The target is a bacterial Pleckstrin homology domain-containing protein: MSFLDKLGFRKDKPPKDPNSPKFKRFMAERLHEKHVRYVLERDEKGEDRIIAREGFIHVSNDELAIICGGVVVFRTVVLNMEAWEFMSLEGATISGFDLDKGKIRTVMAYYKYYRK

The starting binder is a nanobody, numbered sequentially like the target: EVQLLESGGGEVQPGGSLRLSCAASGFTVSSYAMHWYRQAPGKQREWVSTIFPDGRPFYAESVKGRFTISRDNAKNTLYLQMSSLRAEDTAVYYCARRNLDDHLNLVWGQGTLVTVKP

Modelled complex:
């Protein structure tokens, strides 16, 4: 184990089970402080709609929030969410019970900065 | 192959009770967030209730206090206990799980009809 590993510079590998608490915490840590270009939500007709622009993802007290223009547009419990990055790595799908809206929601958060 | 099979629907009087079942195969129900949705005639499918892997349940406001979601992990079965039923609860009820091949979508059962009649 190198000196840098002891200081936390080595990247952790994602846990194997995407439904495990470890994976959800890993995804929360990965998403934390990501800058978000826009957020999409699928409407009743199955069409994706931009619901907010220009924000960031914040994780605190085991909750994940997406905040755009000073407004919380999505807020959920980390251990109860399902989150997957797109294969393109342009963003992530995040699903969970929204603590403010009182219902299950699925949103797509598109990163402002990403690698192709 | 993931399969979901709902049962337990039927006709019931207002104020009555029913228990819906969703037998699952191809996965372990306790490992996923499991959902109930319903679709009334001429309306969009709407979320009813969810139970998460940790066992915590959540409910739509319209059913809170009247419906109880639960699961039996030994039988790999999801349940929805409905009580104090009202005319507006008439719908086809579906159980659902996240589609791992298309994370924006759910995998659905065929549904079971609940009819609340005077």
């Amino acid at each position: 184990m190198s000196f840098l590993d002891k200081l936390g510079f080595r990247k952790d590998k994602p846990p194997k089970d995407p439904n495990s608490p470890k994976f959800k915490r890993f995804m929360a840590e990965r998403l934390h402080e990501k800058h978000v270009r826009y957020v999409l939500e699928r409407d009743e007709k199955g069409e994706d709609r931009i619901i907010a622009r220009e924000g960031f993802i914040h994780v605190s007290n085991d909750e994940l929030a997406i905040i755009c223009g000073g407004v919380v547009v999505f807020r959920t419990v980390v251990l109860n969410m399902e989150a997957w990055e797109f294969m393109s790595l342009e963003g992530a799908t995040i699903s969970g019970f929204d603590l403010d809206k009182g219902k299950i929601r699925t949103v797509m958060a598109y990163y402002k900065y990403y690698r192709k | 192959e993931v399969q979901l099979l709902e049962s337990g629907g039927g006709e019931v009087q207002p104020g009555g009770s029913l228990r819906l079942s969703c037998a699952a195969s191809g996965f372990t129900v306790s490992s996923y967030a499991m959902h109930w949705y319903r679709q009334a005639p001429g309306k969009q499918r709407e979320w009813v209730s969810t139970i998460f892997p940790d066992g915590r349940p959540f409910y739509a406001e319209s059913v809170k206090g009247r419906f109880t979601i639960s699961r039996d992990n030994a039988k790999n079965t999801l349940y929805l206990q409905m009580s104090s039923l009202r005319a507006e609860d008439t719908a086809v009820y579906y159980c659902a799980r996240r589609n791992l091949d298309d994370h924006l979508n759910l995998v659905w059962g065929q549904g079971t009809l609940v009819t609340v009649k005077p």

All structures and binding outcomes here are computed predictions, and none has been measured.

In the binder, A33 in CDR1 grazes target E82, R56 in CDR2 grazes target V77 and N80, and H103 in CDR3 rests against target W84. What's the verdict on A33->R, R56->S and H103->F together?

Result: Unfavourable, with far weaker predicted binding. The variant cannot be placed reliably on the target, and no single change can be blamed. The starting binder remains the parent sequence, on which variants are built until one improves on it.

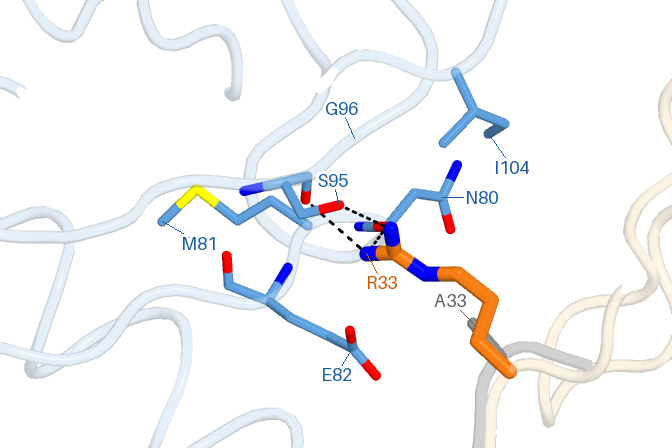
A33->R is shown with the old side chain gray, the new one orange, and target residues including N80, E82 and S95 blue. The close-ups each come from a single predicted structure, whose polar contacts are dashed; only those that persist from model to model count as bonds in the text.

Binder R98 in CDR3 forms a salt bridge with target E82, lies against E82 and W84, and hydrogen-bonds to S95 and T106. Binder L104 contacts target R42 and M108. Is R98->K with L104->G an upgrade?

Result: No, a predicted downgrade, with no dependable model of the complex. Lysine keeps the charge but lacks arginine's flat, hydrogen-bonding guanidinium group, while glycine removes a nonpolar side chain. Either loss could matter.

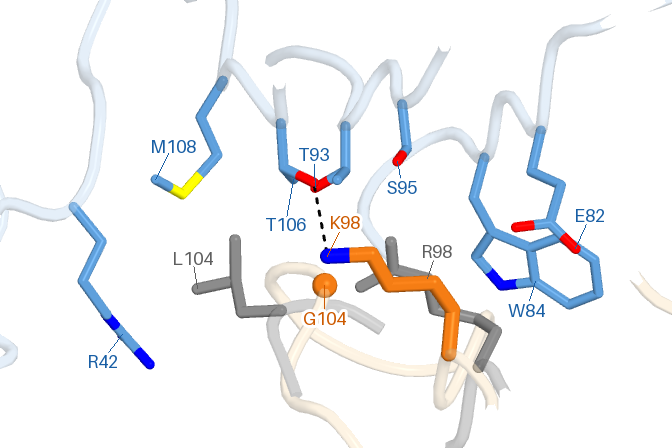
R98->K and L104->G are shown with target residues including R42, E82, W84 and M108.

Binder A33 just reaches target E82, and binder L104 leans on target R42 and M108. With A33->R and L104->S, would the complex be more or less stable?

Result: Much less stable, by prediction, and its geometry is uncertain. Small, polar serine may replace leucine poorly, but its effect cannot be separated from the arginine's.

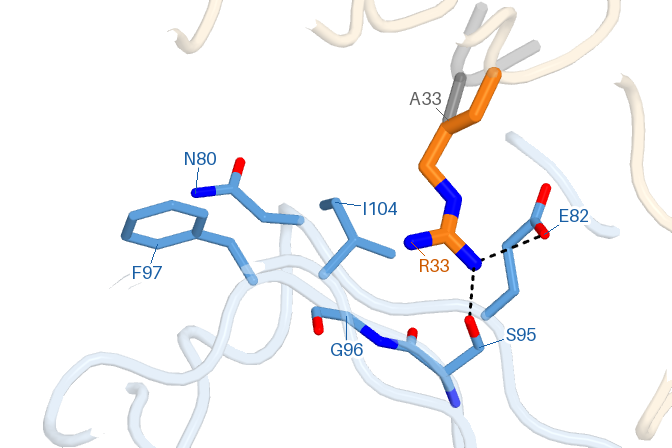
A33->R is shown near target N80, E82, F97 and I104.

What's the verdict on A33->R alone, replacing the binder alanine that brushes target E82?

Result: Unfavourable, with far weaker predicted binding and no trustworthy pose. This change is enough by itself to cause a large loss, so the earlier variants containing it say little about their other changes. There is probably too little room for arginine, even with an acidic target residue nearby.

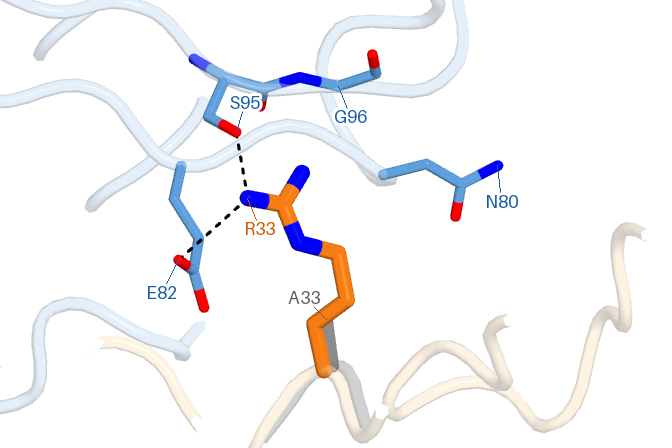
A33->R is shown beside target N80, E82, S95 and G96.

Binder Y59 in CDR2 makes only glancing contact with target G102, whereas binder R98 engages target E82, W84, S95 and T106. Is Y59->K with R98->Y an upgrade?

Result: No, a large predicted downgrade, and the new contacts cannot be read reliably. Tyrosine cannot form the salt bridge, which is a plausible cause, though the lysine may contribute.

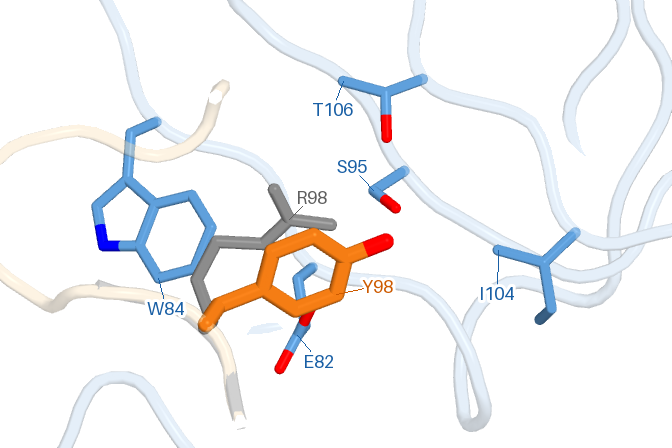
R98->Y is laid onto the parent's pose near target E82, W84, S95 and T106.

Binder T50 in CDR2 touches target I104, binder R98 pairs with target E82, and binder N105 in CDR3 skims target R42. Would T50->V, R98->I and N105->Q make the complex more or less stable?

Result: Far less stable in the prediction, with no settled binding position. Losing arginine's charge and hydrogen bonds is the likeliest reason, since the other changes are chemically milder, but none is isolated here.

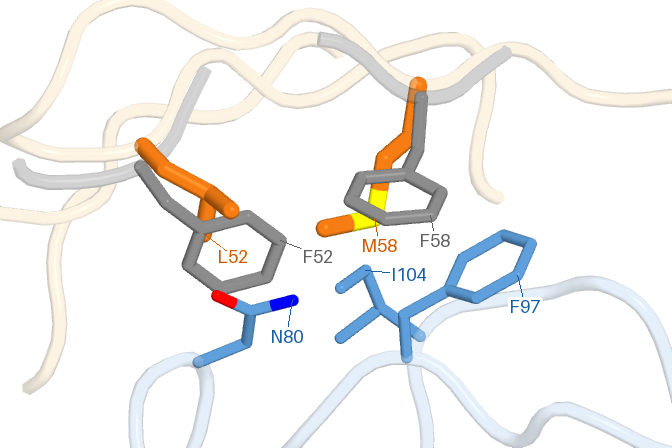
F52->L and F58->M are shown with target N80, F97 and I104.

That triple change is separate from the variant that precedes it in order, which concerns two CDR2 rings. Binder F52 contacts target N80 and F97, and binder F58 also meets F97. What's the verdict on F52->L with F58->M?

Result: Unfavourable, with far weaker predicted binding and an unresolved pose. Leucine and methionine remain hydrophobic, so flat aromatic shape may matter at one or both positions.

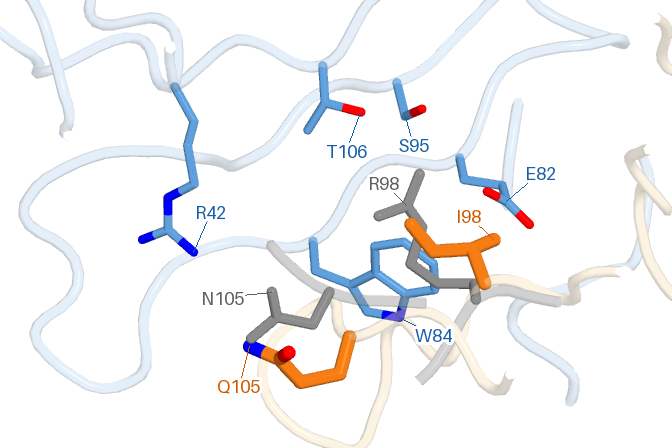
R98->I and N105->Q are laid onto the parent's pose near target R42, E82 and W84.

Is R98->V alone an upgrade, given that this binder arginine touches target E82, W84, S95 and T106?

Result: No, a predicted downgrade. Valine hardly reaches E82 and W84, and the salt bridge and hydrogen bonds disappear. Elsewhere, the backbone of binder A33 gains a hydrogen bond to target E82, binder R56 gains one to target N80, and binder F52 shifts from target F97 to I104. These gains apparently cannot make up for the arginine.

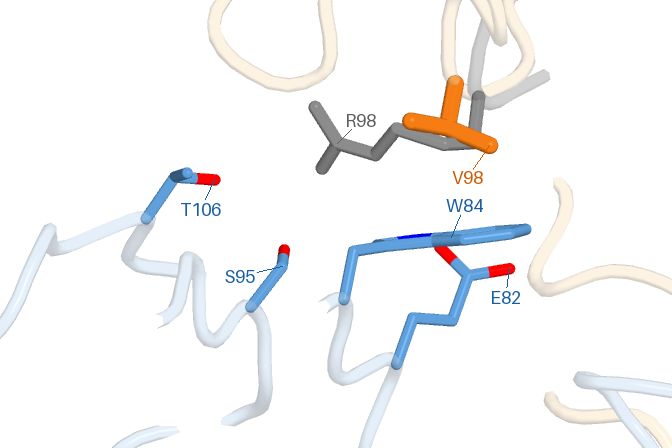
R98->V is shown with target E82, W84, S95 and T106.

Binder D54 in CDR2 lightly touches target N80. If D54->N went into the binder, would the complex be more or less stable?

Result: More stable, as modelled, and this becomes the parent sequence. Binder N54 hydrogen-bonds to target N80, and binder R56 now both bonds to and rests against N80. Binder F52 trades target F97 for I104, while binder R98 loses packing against target E82 but keeps the salt bridge. Unlike aspartate, asparagine can donate a hydrogen bond as well as accept one, which probably suits the target's amide.

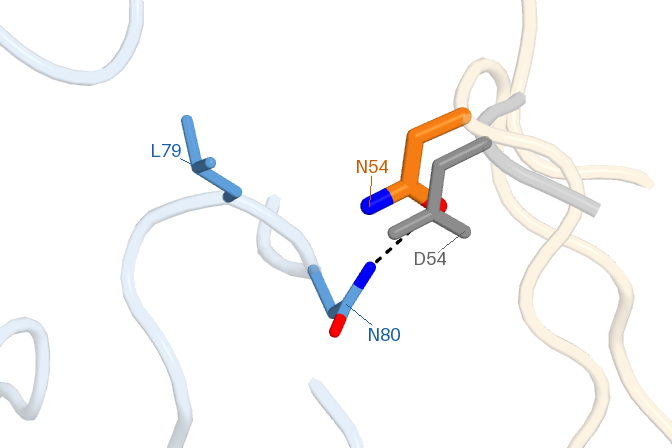
D54->N is shown beside target L79 and N80.

Binder R56 now bonds to target N80, binder F58 lies against target N80 and F97, and binder D101 in CDR3 has no lasting target contact. What's the verdict on R56->V, F58->Y and D101->Y?

Result: Favourable: predicted binding improves, and all three enter the parent sequence. Y58 keeps the ring contacts and adds a hydrogen bond to N80, which V56 now only brushes. Y101 makes no steady contact, and binder R98 regains its packing against target E82. The Y58 hydroxyl may take over the bonding role of R56, but the credit belongs to the set.

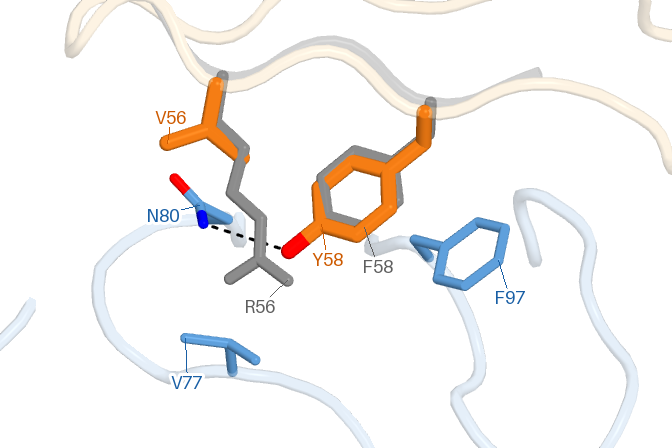
F58->Y and R56->V are shown with target V77, N80 and F97.

Binder Y58 bonds to target N80 and rests on N80 and F97, while binder L104 sits against target R42 and M108. Is Y58->F with L104->G an upgrade?

Result: No, a large predicted downgrade. F58 keeps the packing without the hydrogen bond, and G104 scarcely reaches R42. Binder L100 gains contact with target W84, but binder R98 loses its salt bridge and its packing against target E82 and W84. Removing the leucine may unsettle CDR3, although the lost hydroxyl could also count.

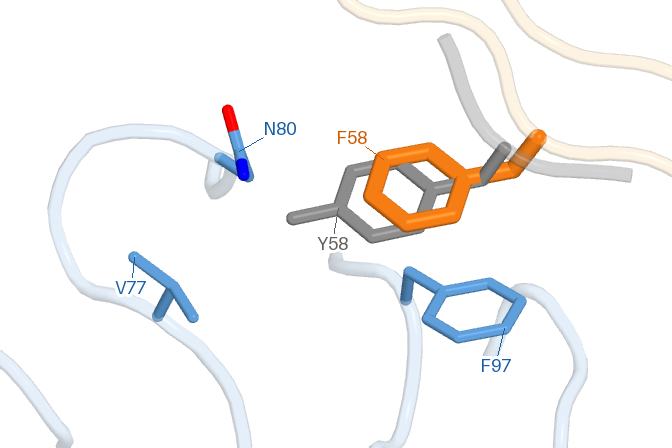
Y58->F is shown with target V77, N80 and F97.

Binder N105 only skims target R42. With N105->Y, would the complex be more or less stable?

Result: About equally stable by prediction, so the parent sequence keeps N105. Tyrosine gains a hydrogen bond to R42, but this may merely replace bonds that both side chains would make with water.

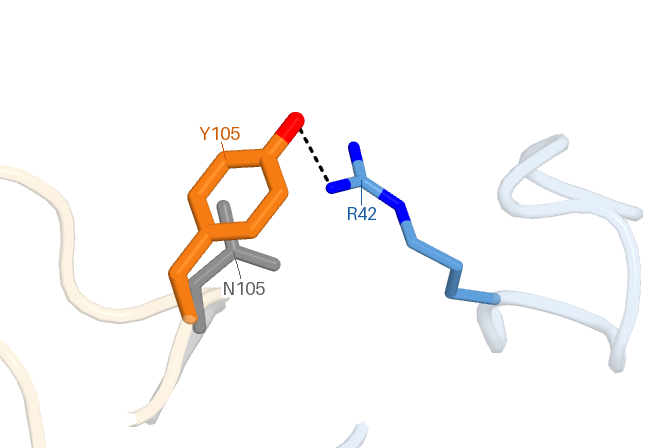
N105->Y is shown beside target R42.

Binder P57 in CDR2 has no consistent target contact, and its neighbour Y58 bonds to target N80 and lies against N80 and F97. What's the verdict on P57->T with Y58->R?

Result: Favourable: predicted binding improves, and both join the parent sequence. R58 rests on F97 but gives up N80, and T57 still has no steady contact. Binder H35 replaces binder F52 against target I104. Arginine could form a cation-pi interaction with the F97 ring, and removing proline may let the backbone adjust.

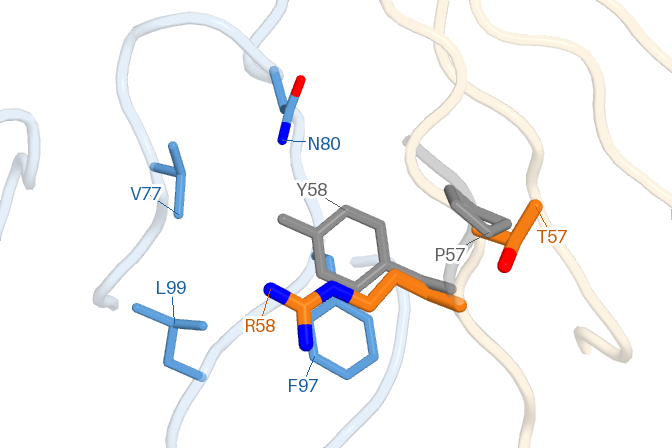
Y58->R and P57->T are shown with target V77, N80, F97 and L99.

Binder R58 now leans on target F97, and binder L104 on target R42 and M108. Is R58->L with L104->V an upgrade?

Result: No, a steep predicted downgrade. Both new residues keep the same partners, although binder T50 loses target I104. The contacts do little to explain a loss this large.

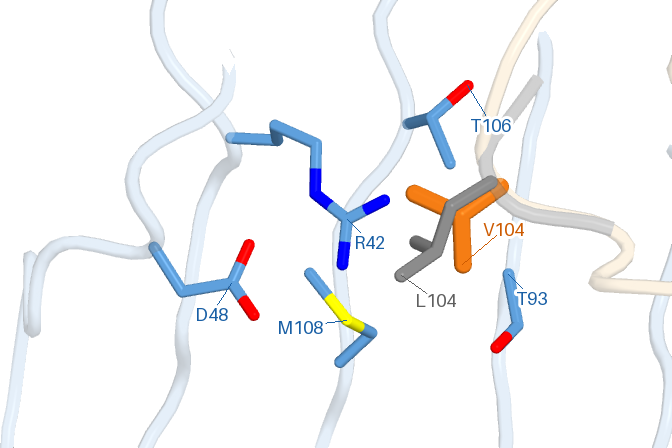
L104->V is shown with target residues including R42, T106 and M108.

Binder R98 holds its salt bridge to target E82 alongside contacts with W84, S95 and T106. If R98->E went in, would the complex be more or less stable?

Result: Much less stable, as computed, with no reliable pose. Reversing the charge would put a carboxylate beside target E82, probably turning attraction into repulsion.

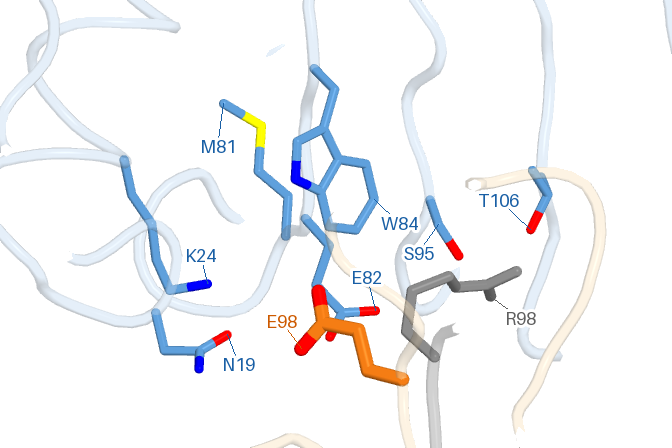
R98->E is laid onto the parent's pose near target E82, W84, S95 and T106.

Binder R58 contacts target F97, binder H103 hydrogen-bonds to target W84 and lies against W84 and T93, and binder L104 meets target R42 and M108. What's the verdict on R58->F, H103->T and L104->F?

Result: Unfavourable, with far weaker predicted binding. F58 touches target N80 and F97, T103 moves its hydrogen bond to T93, and F104 additionally reaches target E41, D48, T106 and V107. Binder F52 gains target I104 and binder N105 bonds to R42, but binder R98 loses packing against target E82. Wider contact need not mean better fit: the bulky F104 might displace CDR3, or the loss of R58 or H103 might dominate.

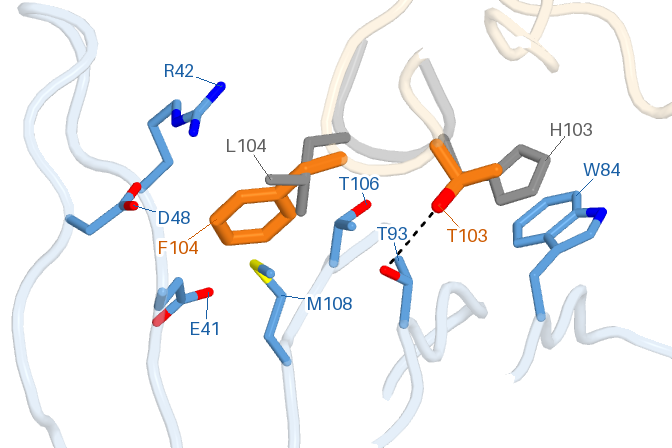
L104->F and H103->T are shown with target residues including R42, W84, T93 and M108.

Binder R98 combines packing against target E82 and W84 with polar bonds to E82, S95 and T106. Is R98->L an upgrade?

Result: No, a large predicted downgrade. Leucine preserves the packing but loses the salt bridge and hydrogen bonds, and a new bond from binder N105 to target R42 does not compensate. This suggests that the site needs arginine's charged tip as well as its bulk.

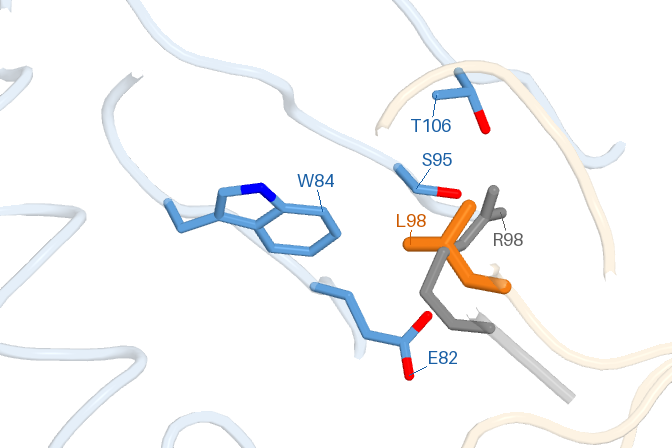
R98->L is shown with target E82, W84, S95 and T106.

Binder R58 rests against target F97. With R58->Y alone, would the complex be more or less stable?

Result: Less stable in the prediction, so R58 stays. Tyrosine still meets F97 but does not recover its earlier hydrogen bond to target N80. Binder V56 gains packing against N80, and binder H35 loses target I104. With T57 present, arginine is therefore preferred, perhaps because its charge suits the aromatic face of F97.

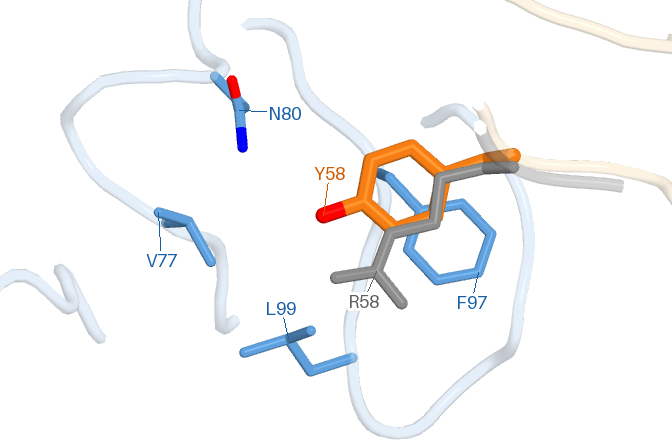
R58->Y is shown with target V77, N80, F97 and L99.

The best design overall carries D54->N, R56->V, P57->T, F58->R and D101->Y, and is predicted to bind far better than the starting binder, with a confidently modelled interface: EVQLLESGGGEVQPGGSLRLSCAASGFTVSSYAMHWYRQAPGKQREWVSTIFPNGVTRYAESVKGRFTISRDNAKNTLYLQMSSLRAEDTAVYYCARRNLYDHLNLVWGQGTLVTVKP

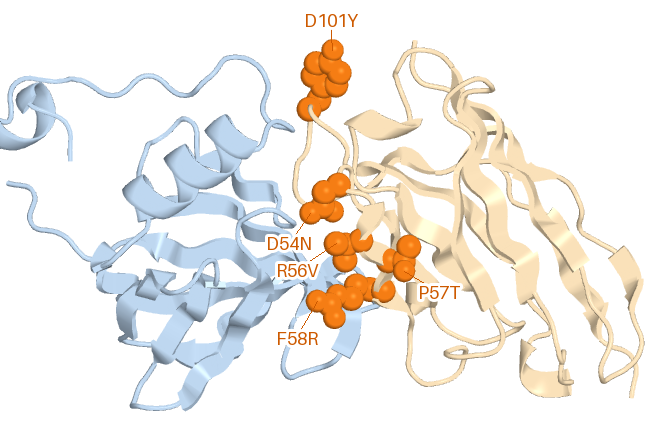
The whole final complex is shown with the target pale blue, the binder pale orange, and side chains that differ from the start as orange spheres.

What does this target want from a binder? The predictions favour arginine at binder position 98, where it pairs with target E82, lies against W84 and hydrogen-bonds to S95 and T106. Every variant replacing it fares worse. They also favour keeping binder L104 against target R42 and M108, binder H103 against target W84 and T93, and binder F52 against target N80, although that evidence comes only from combined changes.

In CDR2, the predictions favour a neutral amide at position 54 for target N80, and arginine at 58, alongside T57, for target F97. Binder H35, W47 and T50 complete the modelled surface around target I104, while binder S31 and Y32 meet target N19 and binder Q44 meets target E44. The predictions argue against arginine in place of the small alanine at position 33, against hydrophobic or acidic side chains at 98, and against assuming that extra contacts alone will strengthen binding.